Reshaping a nanobody against ribosomal silencing factor RsfS

The starting design was a 124-residue nanobody, modelled with all three of its binding loops (CDR1, CDR2 and CDR3) against ribosomal silencing factor RsfS from Candidatus Schekmanbacteria. Every structure and outcome here was computed, and none came from an assay.

Target sequence: MQAVQFALDKKAEEPVVFDVRKFTSIADYFFICHGNSDRQVKAITENIIEQFKNTGIKHLSAEGFGQCTWVILDYSDVIVHVFRKEERDYYNLEGLWGDATRVKIATAKKQG

Starting nanobody: QVQLQESGGGLVQAGGSLRLSCAASEHSVNFYDMGWFRQAPGKEREFVAAINWNGGHTYYADSVKGRFTISRDNAKRTQYLQMSSLKPEDTAVYYCAARLPGPSPDRAEKYHYWGQGTQVTVSS

This is the structural model for those sequences.
């Protein structure tokens, strides 16, 4: 859940977490959110990386950071997807995971 | 664990056609993007084609664009590579692979599961 708060700090939109353990052995959870531009996607992604680094956690790998239209950060049990909104709609990963359990996101209404 | 098996390789004359198949052991393959890579002796493995989990997006290396067509049939847990207008340069071992969806279909290191490979030989 820390990734959700880190993304919201940079105004990531429509965060959702899927429990995918019944569907794949590669990861436990997918976190999906978007920014409205490639610059915002970059800002969201960099904040997630930096904040996890400050807690002693480093991603195993990253993908898509050069274009910042769809970025993936692999944190082992959690795979983070930061899309540009247009690409989120285009690739429709929420349709792929439609049968997966959505994990409830506990966030403050006033974003700090 | 998804196991992948290629078939359909063989010897074909230049200008000919061949259809490769990649069958998966489990229905869970339908949650994955699928790709084909090839490797000729003494060369690096190179990207050929990829198709996303629902078949709605396809990707091709420039060297095969217009000649090869990737498709998938999720009910059969199988993907296909239709190869046409084959050239001697297409001679290689062809590998099918699967990955969780991602923005870099051409990056072999992002793929989680691999088949054993099937030989395609194009004679002049």
């Amino acid at each position: 859940m820390q990734a959700v708060q880190f993304a919201l700090d940079k105004k990531a939109e429509e965060p959702v977490v899927f429990d995918v353990r019944k569907f794949t052995s590669i990861a436990d959870y997918f976190f999906i959110c978007h920014g409205n531009s490639d610059r915002q996607v970059k800002a969201i992604t960099e904040n997630i990386i930096e904040q996890f680094k400050n807690t002693g956690i480093k991603h195993l790998s990253a993908e898509g950071f050069g274009q910042c239209t769809w970025v993936i950060l692999d944190y082992s049990d959690v795979i983070v997807h930061v899309f540009r909104k247009e690409e989120r709609d285009y690739y429709n990963l929420e349709g792929l995971w439609g049968d997966a359990t959505r994990v409830k996101i506990a966030t403050a209404k006033k974003q700090g | 664990q998804v196991q992948l098996q290629e078939s359909g390789g063989g010897l074909v004359q230049a200008g000919g056609s061949l259809r490769l198949s990649c069958a998966a052991s489990e229905h869970s393959v339908n949650f994955y993007d699928m790709g084909w890579f090839r490797q000729a002796p003494g060369k690096e493995r190179e990207f050929v084609a990829a198709i996303n989990w629902n078949g709605g997006h396809t990707y091709y290396a420039d060297s095969v664009k217009g000649r090869f067509t990737i498709s998938r049939d999720n009910a059969k847990r199988t993907q296909y590579l239709q190869m046409s207008s084959l050239k001697p340069e297409d001679t290689a071992v062809y590998y099918c692979a699967a990955r969780l969806p991602g923005p870099s279909p051409d990056r072999a290191e992002k793929y989680h599961y691999w088949g054993q490979g099937t030989q395609v030989t194009v004679s002049s």

Residues are numbered sequentially along each chain, not by an antibody scheme, and belong to the nanobody unless marked as the target's. In CDR1, Phe31 lay against target Phe23, Leu96 and Trp97, while Tyr32 reached the target loop spanning Thr24 to Ile26. In CDR2, Trp53 met target Leu96, and His57 met target Tyr90 and Tyr91. CDR3 covered target Ile26 and Trp70 and gathered Arg99, Pro103, Ser104 and Lys110 around target Glu63. Each trial made substitutions in the best design so far, called the baseline.

In trial 1, the p.Tyr59Phe + p.Arg99His variant was predicted to bind far less avidly than the baseline. Tyr59 had only grazed target Tyr91, but Arg99 had formed a salt bridge with target Glu63. Histidine is shorter and mostly uncharged, so losing that bridge was a plausible cause, though the variant could not be placed reliably.

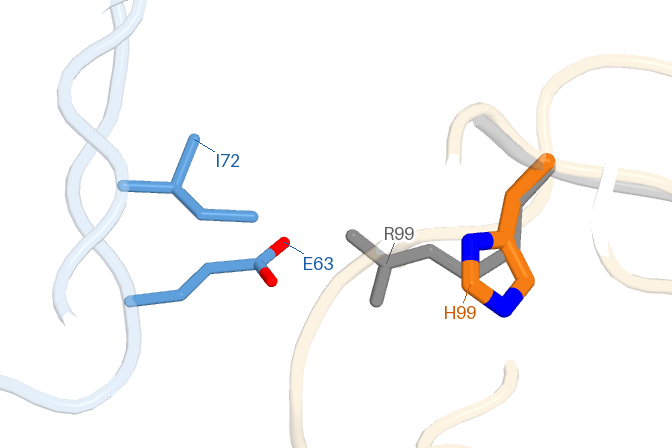
Close-up of p.Arg99His with target Glu63 and Ile72, showing the old side chain in gray, the new one in orange and target residues in blue. Each close-up shows one of several predicted models, with close polar atoms joined by dashes; only those that persist from model to model count as bonds in the text.

In trial 2, with p.Pro103Arg + p.Tyr113Ile, the modelled interaction was greatly weakened. Pro103 had nestled against target Glu63, Trp70 and Ile72, while Tyr113 had hydrogen-bonded to target Ser25. No dependable structure emerged, but arginine lacks proline's compact ring, and isoleucine has no hydroxyl to offer.

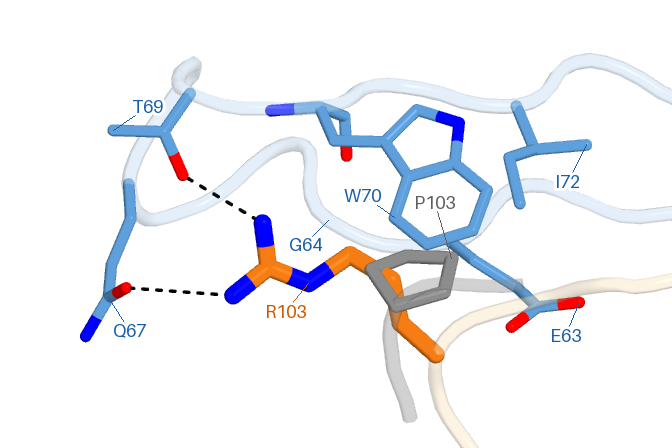
The p.Pro103Arg substitution beside target Glu63, Trp70 and Ile72.

Trial 3 introduced p.Leu100Phe + p.Lys110Arg, and predicted affinity fell sharply. Leu100 had sat among target Ile26, Phe30 and Trp97, and Lys110 had hydrogen-bonded to the backbone of target Ala62. Both substitutions kept the general chemistry while adding bulk, which hinted at a problem of fit, although the new geometry remained uncertain.

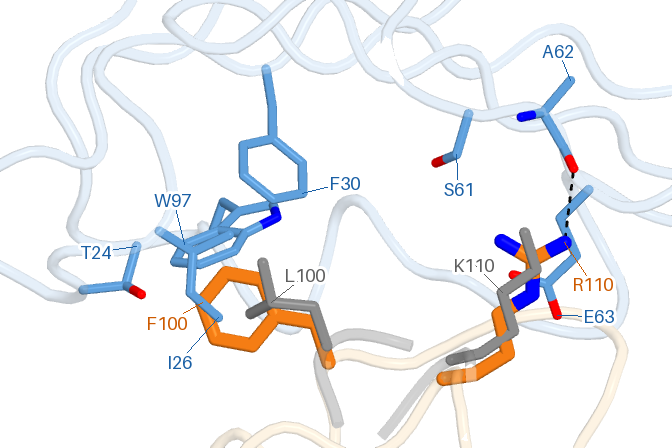
The p.Leu100Phe + p.Lys110Arg substitutions with target Ile26, Phe30, Ala62, Glu63 and Trp97.

In trial 4, p.Gly102Ser + p.Lys110Ser was predicted to impair binding. Gly102 had skimmed target Glu63, Trp70 and Ile72. Serine may have restricted the loop there, or been too short at position 110 to reach target Ala62. Without a trustworthy placement, neither idea could be checked.

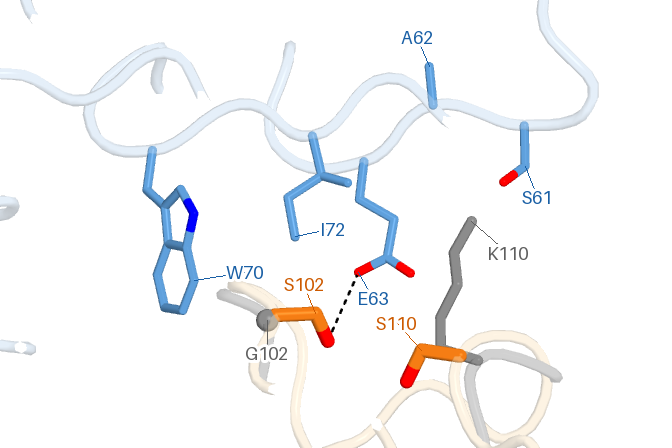
The p.Gly102Ser + p.Lys110Ser substitutions near target Ala62, Glu63, Trp70 and Ile72.

What p.Phe31Val + p.Arg99Glu did to computed binding in trial 5 was weaken it severely. Valine offered less surface than phenylalanine to target Phe23, Leu96 and Trp97, and glutamate put a negative charge where arginine had paired with target Glu63. Poorer packing and repulsion were both plausible, but the complex was too uncertain to show either.

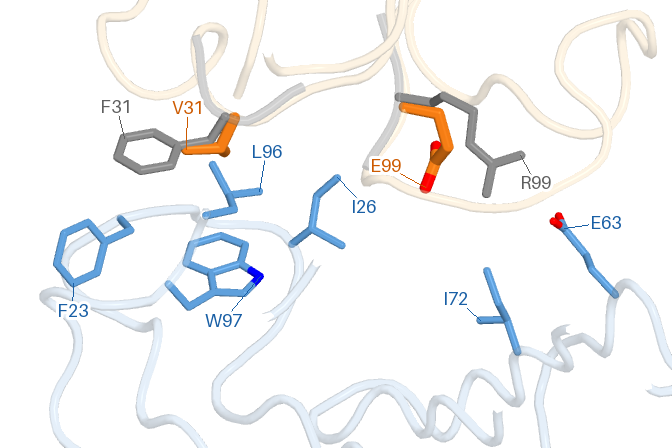
The p.Phe31Val + p.Arg99Glu substitutions with target Phe23, Glu63, Leu96 and Trp97.

In trial 6, the p.Ser28Glu + p.Phe31Tyr variant was expected to bind more avidly than the baseline. Ser28 had hardly reached target Phe23, whereas the longer Glu28 rested on target Thr24 and hydrogen-bonded to the backbone and side chain of target Ser25. Tyr31 kept phenylalanine's partners. Elsewhere, Tyr32 settled against target Thr24 and Leu100 lost touch with target Trp97. The new hydrogen bonds looked the likeliest benefit, though neither substitution was tested alone. Both were carried forward into the baseline.

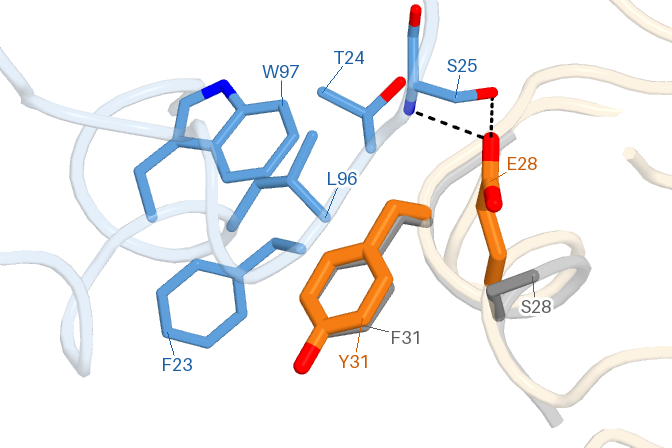
The p.Ser28Glu + p.Phe31Tyr substitutions with target Phe23, Thr24, Ser25, Leu96 and Trp97.

In trial 7, with p.Glu28Lys + p.Trp53Leu, the predicted interaction was weakened. Lys28 leaned on target Phe23 and gave up the bonds to target Ser25, suggesting that this loop suited a hydrogen-bond acceptor. Leu53 still touched target Leu96. Among other shifts, Tyr31 gained a hydrogen bond to target Asp99 but left target Leu96, and Tyr32 lost its packing against target Thr24 and Ile26.

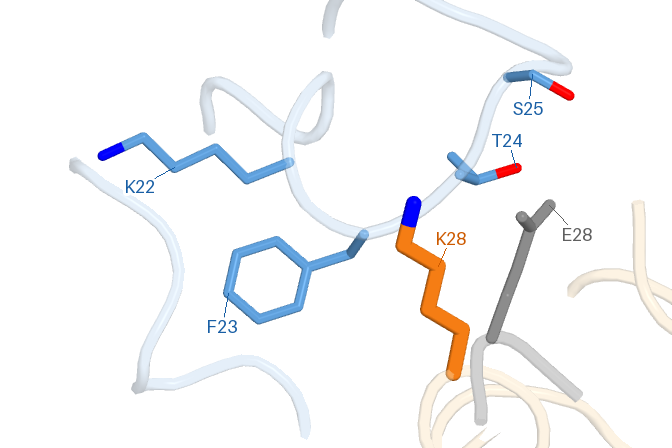
The p.Glu28Lys substitution beside target Lys22, Phe23, Thr24 and Ser25.

Trial 8 introduced p.Tyr32Val + p.Tyr59Arg, and computed affinity dropped steeply. Neither new residue kept a stable contact with the target, and Glu28 lost its bond to the side chain of target Ser25. Tyr59 had been marginal, whereas Tyr32 had hydrogen-bonded to target Thr24 and covered target Ile26, so position 32 probably mattered more.

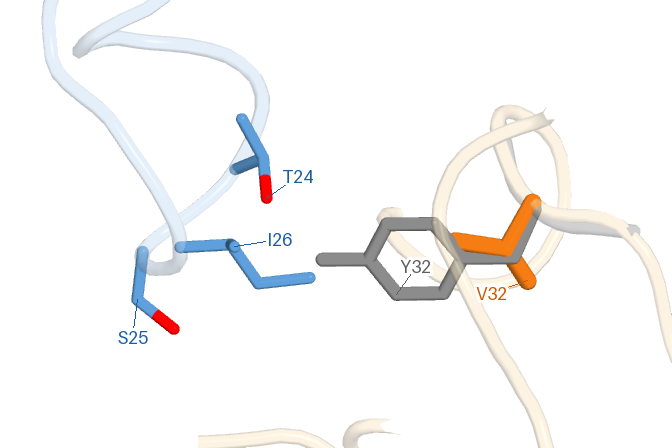
The p.Tyr32Val substitution with target Thr24, Ser25 and Ile26.

In trial 9, p.Gly102Ala + p.Ser104Arg was expected to impair binding. Ala102 made the same faint contacts as glycine. Ser104 had hydrogen-bonded to target Glu63 through backbone and side chain, but Arg104 merely brushed it. Pro103 also slipped off that glutamate, and Lys110 lost its bond to target Ala62. An opposite charge was apparently no substitute for a well-placed small polar residue.

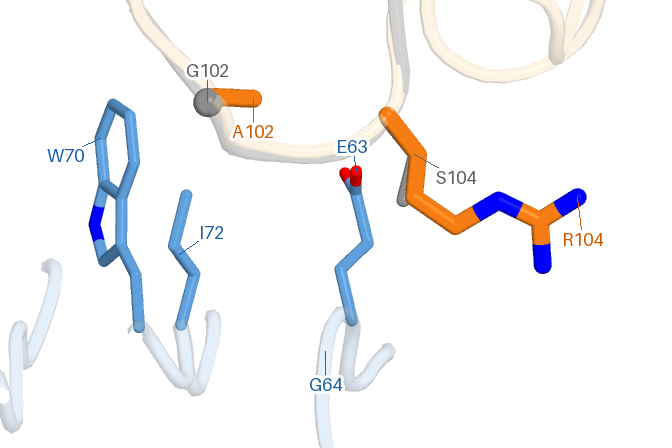
The p.Gly102Ala + p.Ser104Arg substitutions near target Glu63, Gly64, Trp70 and Ile72.

What p.His57Arg + p.Pro101Ser did to predicted binding in trial 10 was strengthen it. Arg57 stayed against target Tyr90 and Tyr91 but lacked histidine's hydrogen bond to the former. Ser101 kept proline's contact with target Trp70 and let go of target Leu93 and Leu96, while Leu100 regained target Trp97. Removing proline may have let CDR3 settle differently, but the contacts did not clearly explain the gain. Both substitutions joined the baseline.

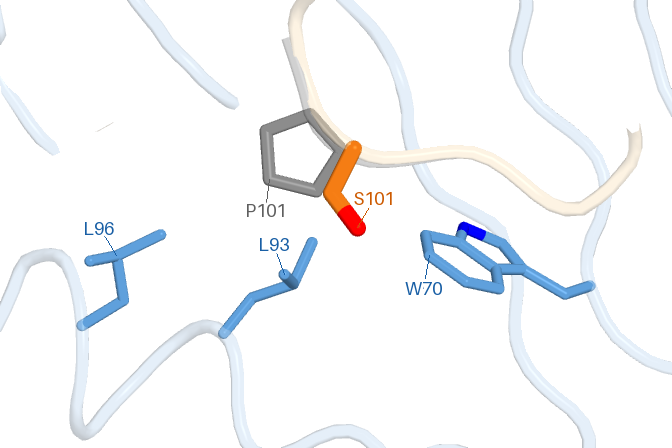
The p.Pro101Ser substitution with target Trp70, Leu93 and Leu96.

In trial 11, the p.Arg57Gln + p.Gly102Asn variant was predicted to bind much less avidly than the baseline. Gln57 kept arginine's packing and added a hydrogen bond to target Tyr90, and Asn102 pressed against target Glu63 and Ile72. However, Ser104 lost its backbone bond to target Glu63, and Lys110 its bond to target Ala62. Filling the space beside position 102 may have displaced more useful neighbours.

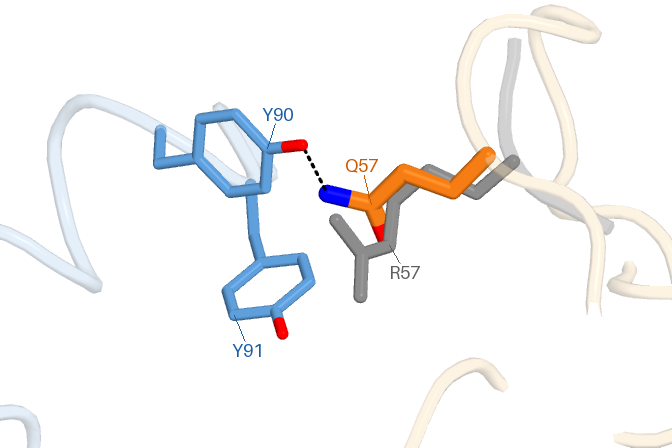
The p.Arg57Gln substitution beside target Tyr90 and Tyr91.

In trial 12, with p.Tyr31Thr + p.Arg57Glu, the computed interaction was greatly weakened. The smaller Thr31 no longer reached target Phe23. Glu57 hydrogen-bonded to target Tyr90 but left target Tyr91, and Leu100 came away from target Trp97. Reduced contact with these aromatic rings probably outweighed the added bond.

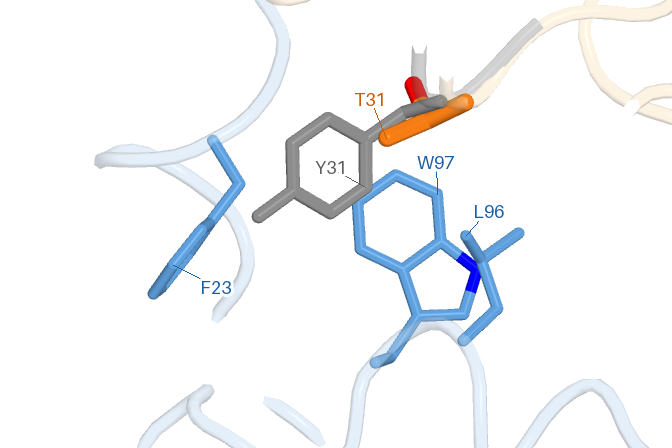
The p.Tyr31Thr substitution with target Phe23, Leu96 and Trp97.

Trial 13 introduced p.Tyr31Phe + p.Tyr32Asn, and predicted affinity decreased. Phe31 kept the same partners, but Asn32 lost tyrosine's hold on target Thr24 and only skimmed target Ile26. Glu28 picked up a hydrogen bond to target Thr24, seemingly too little to replace the ring and hydroxyl at position 32.

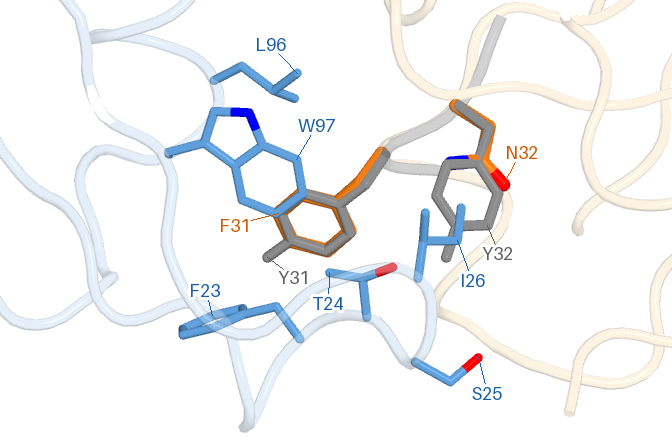
The p.Tyr31Phe + p.Tyr32Asn substitutions with target Phe23, Thr24, Ile26, Leu96 and Trp97.

In trial 14, p.Leu100Ser + p.Pro103Leu was predicted to impair binding severely, and no reliable arrangement was found. Serine removed the hydrophobic side chain that had met target Ile26, Phe30 and Trp97. Leucine remained hydrophobic at position 103, but may have lacked the shape that fitted proline against target Trp70 and Ile72.

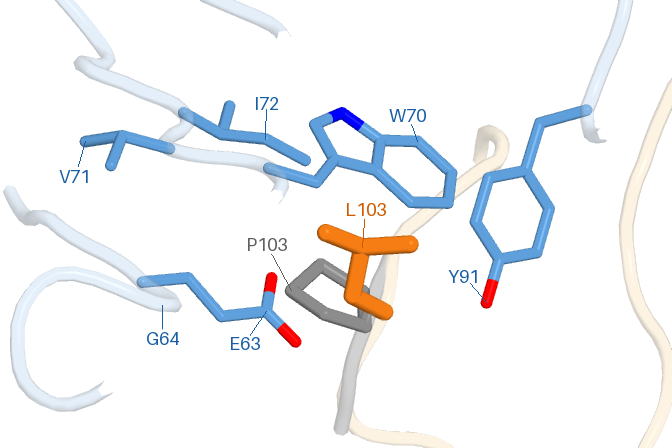
The p.Pro103Leu substitution, laid onto the earlier design's pose, with target Glu63, Trp70 and Ile72.

What p.Trp53Arg + p.Gly102Asn did to modelled binding in trial 15 was weaken it greatly. A charged side chain replaced the ring resting on target Leu96, and asparagine again added bulk near target Glu63. Either could have been responsible, since the variant's position on the target was unresolved.

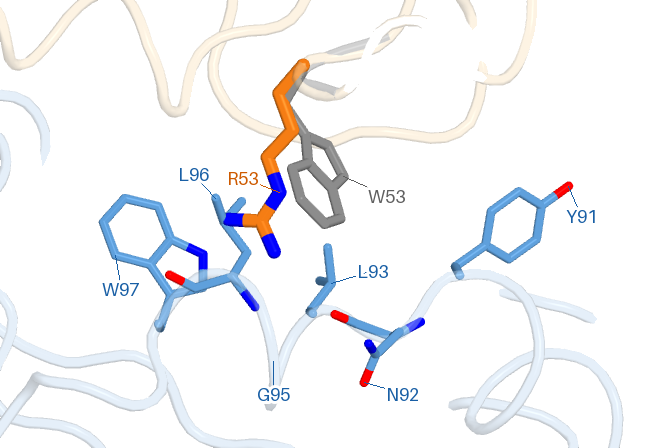
The p.Trp53Arg substitution, laid onto the earlier design's pose, with target Leu93, Leu96 and Trp97.

In trial 16, the p.Tyr32Phe + p.His112Asp variant was expected to bind far less avidly than the baseline. Both positions still touched target Ile26, but Phe32 lost its hydrogen bond and packing with target Thr24, which bonded to Glu28 instead. The cost may have come from the missing hydroxyl, from placing a negative charge against isoleucine, or from both.

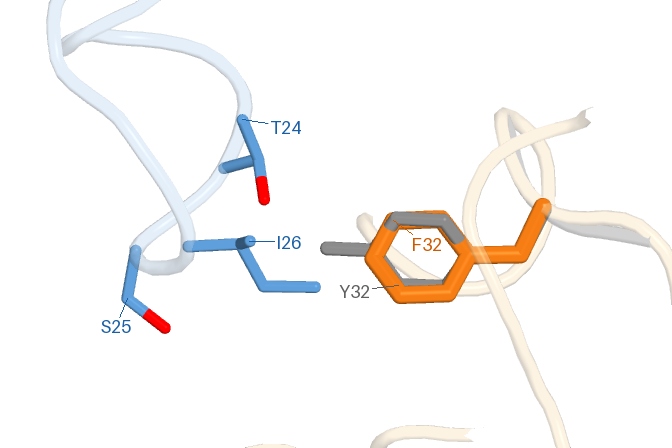
The p.Tyr32Phe substitution beside target Thr24, Ser25 and Ile26.

In trial 17, with p.Ser104Gly + p.Tyr113Phe, the predicted interaction was sharply weakened. Gly104 lost serine's hydrogen bonds and scarcely met target Glu63. Phe113 stayed on target Ile26 but could not bond to target Ser25. Each substitution removed a hydroxyl, suggesting that at least one of these polar anchors mattered greatly.

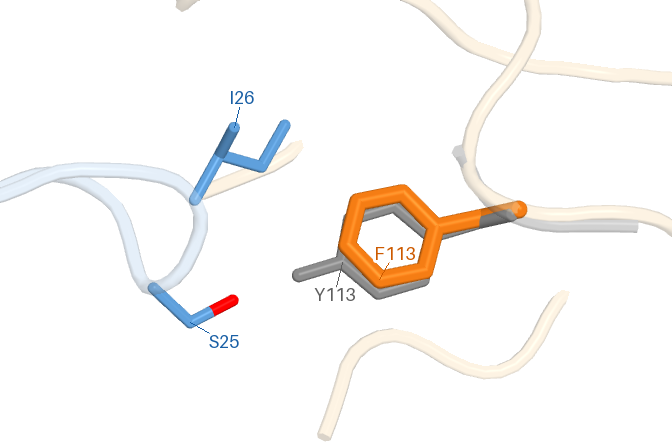
The p.Tyr113Phe substitution with target Ser25 and Ile26.

Trial 18 introduced p.Gly102Val + p.Tyr113Arg, and computed affinity fell far below the baseline. Arg113 kept a hydrogen bond to target Ser25 but lost tyrosine's packing against target Ile26. Val102 pressed on target Glu63 and Ile72, while Lys110 switched from target Ala62 to target Ser61. Crowding and the missing ring were both possible causes.

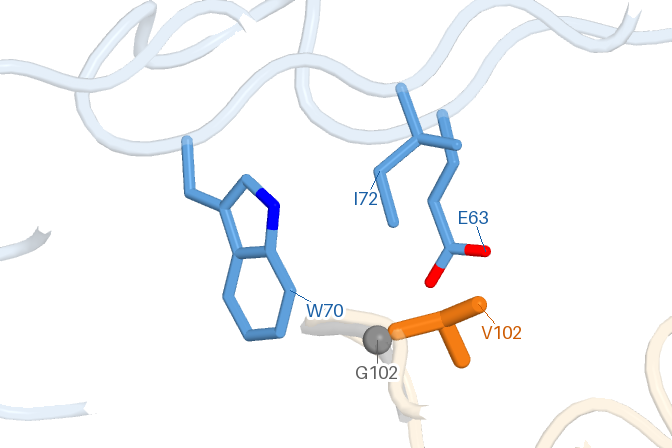
The p.Gly102Val substitution near target Glu63, Trp70 and Ile72.

The best design overall came from trial 10 and carried p.Ser28Glu + p.Phe31Tyr + p.His57Arg + p.Pro101Ser. It was predicted to bind far better than the starting nanobody, with moderate confidence in the modelled interface.

Final nanobody: QVQLQESGGGLVQAGGSLRLSCAASEHEVNYYDMGWFRQAPGKEREFVAAINWNGGRTYYADSVKGRFTISRDNAKRTQYLQMSSLKPEDTAVYYCAARLSGPSPDRAEKYHYWGQGTQVTVSS

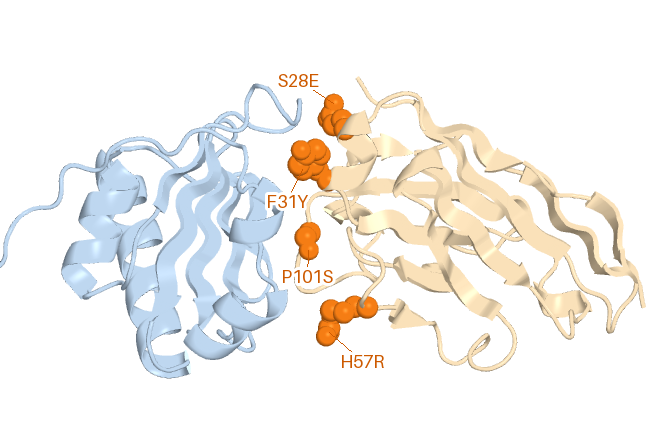
The whole final complex, with the target in pale blue, the nanobody in pale orange and side chains that differ from the start as orange spheres.

Because substitutions came in pairs, preferences at single positions remained inferences. Along the target loop from Thr24 to Ile26, the predictions favored hydrogen bonding combined with packing: glutamate at nanobody position 28, tyrosines at 32 and 113, and histidine at 112. For the hydrophobic surface around target Phe23, Phe30, Leu96 and Trp97, they favored an aromatic ring at 31, tryptophan at 53 and leucine at 100. Arginine at 57, against the target's tyrosines, was favored together with serine at 101, against target Trp70.

Around target Glu63, the predictions favored keeping the charge of Arg99, the compact ring of Pro103, the hydrogen bonds of Ser104 and the reach of Lys110 to the target backbone. They also favored glycine at 102, since every variant with a side chain there fared worse, even when it made closer contact. They argued against shrinking the aromatic residues, stripping hydroxyls that bonded to the target, and crowding CDR3 at the expense of its existing hydrogen bonds.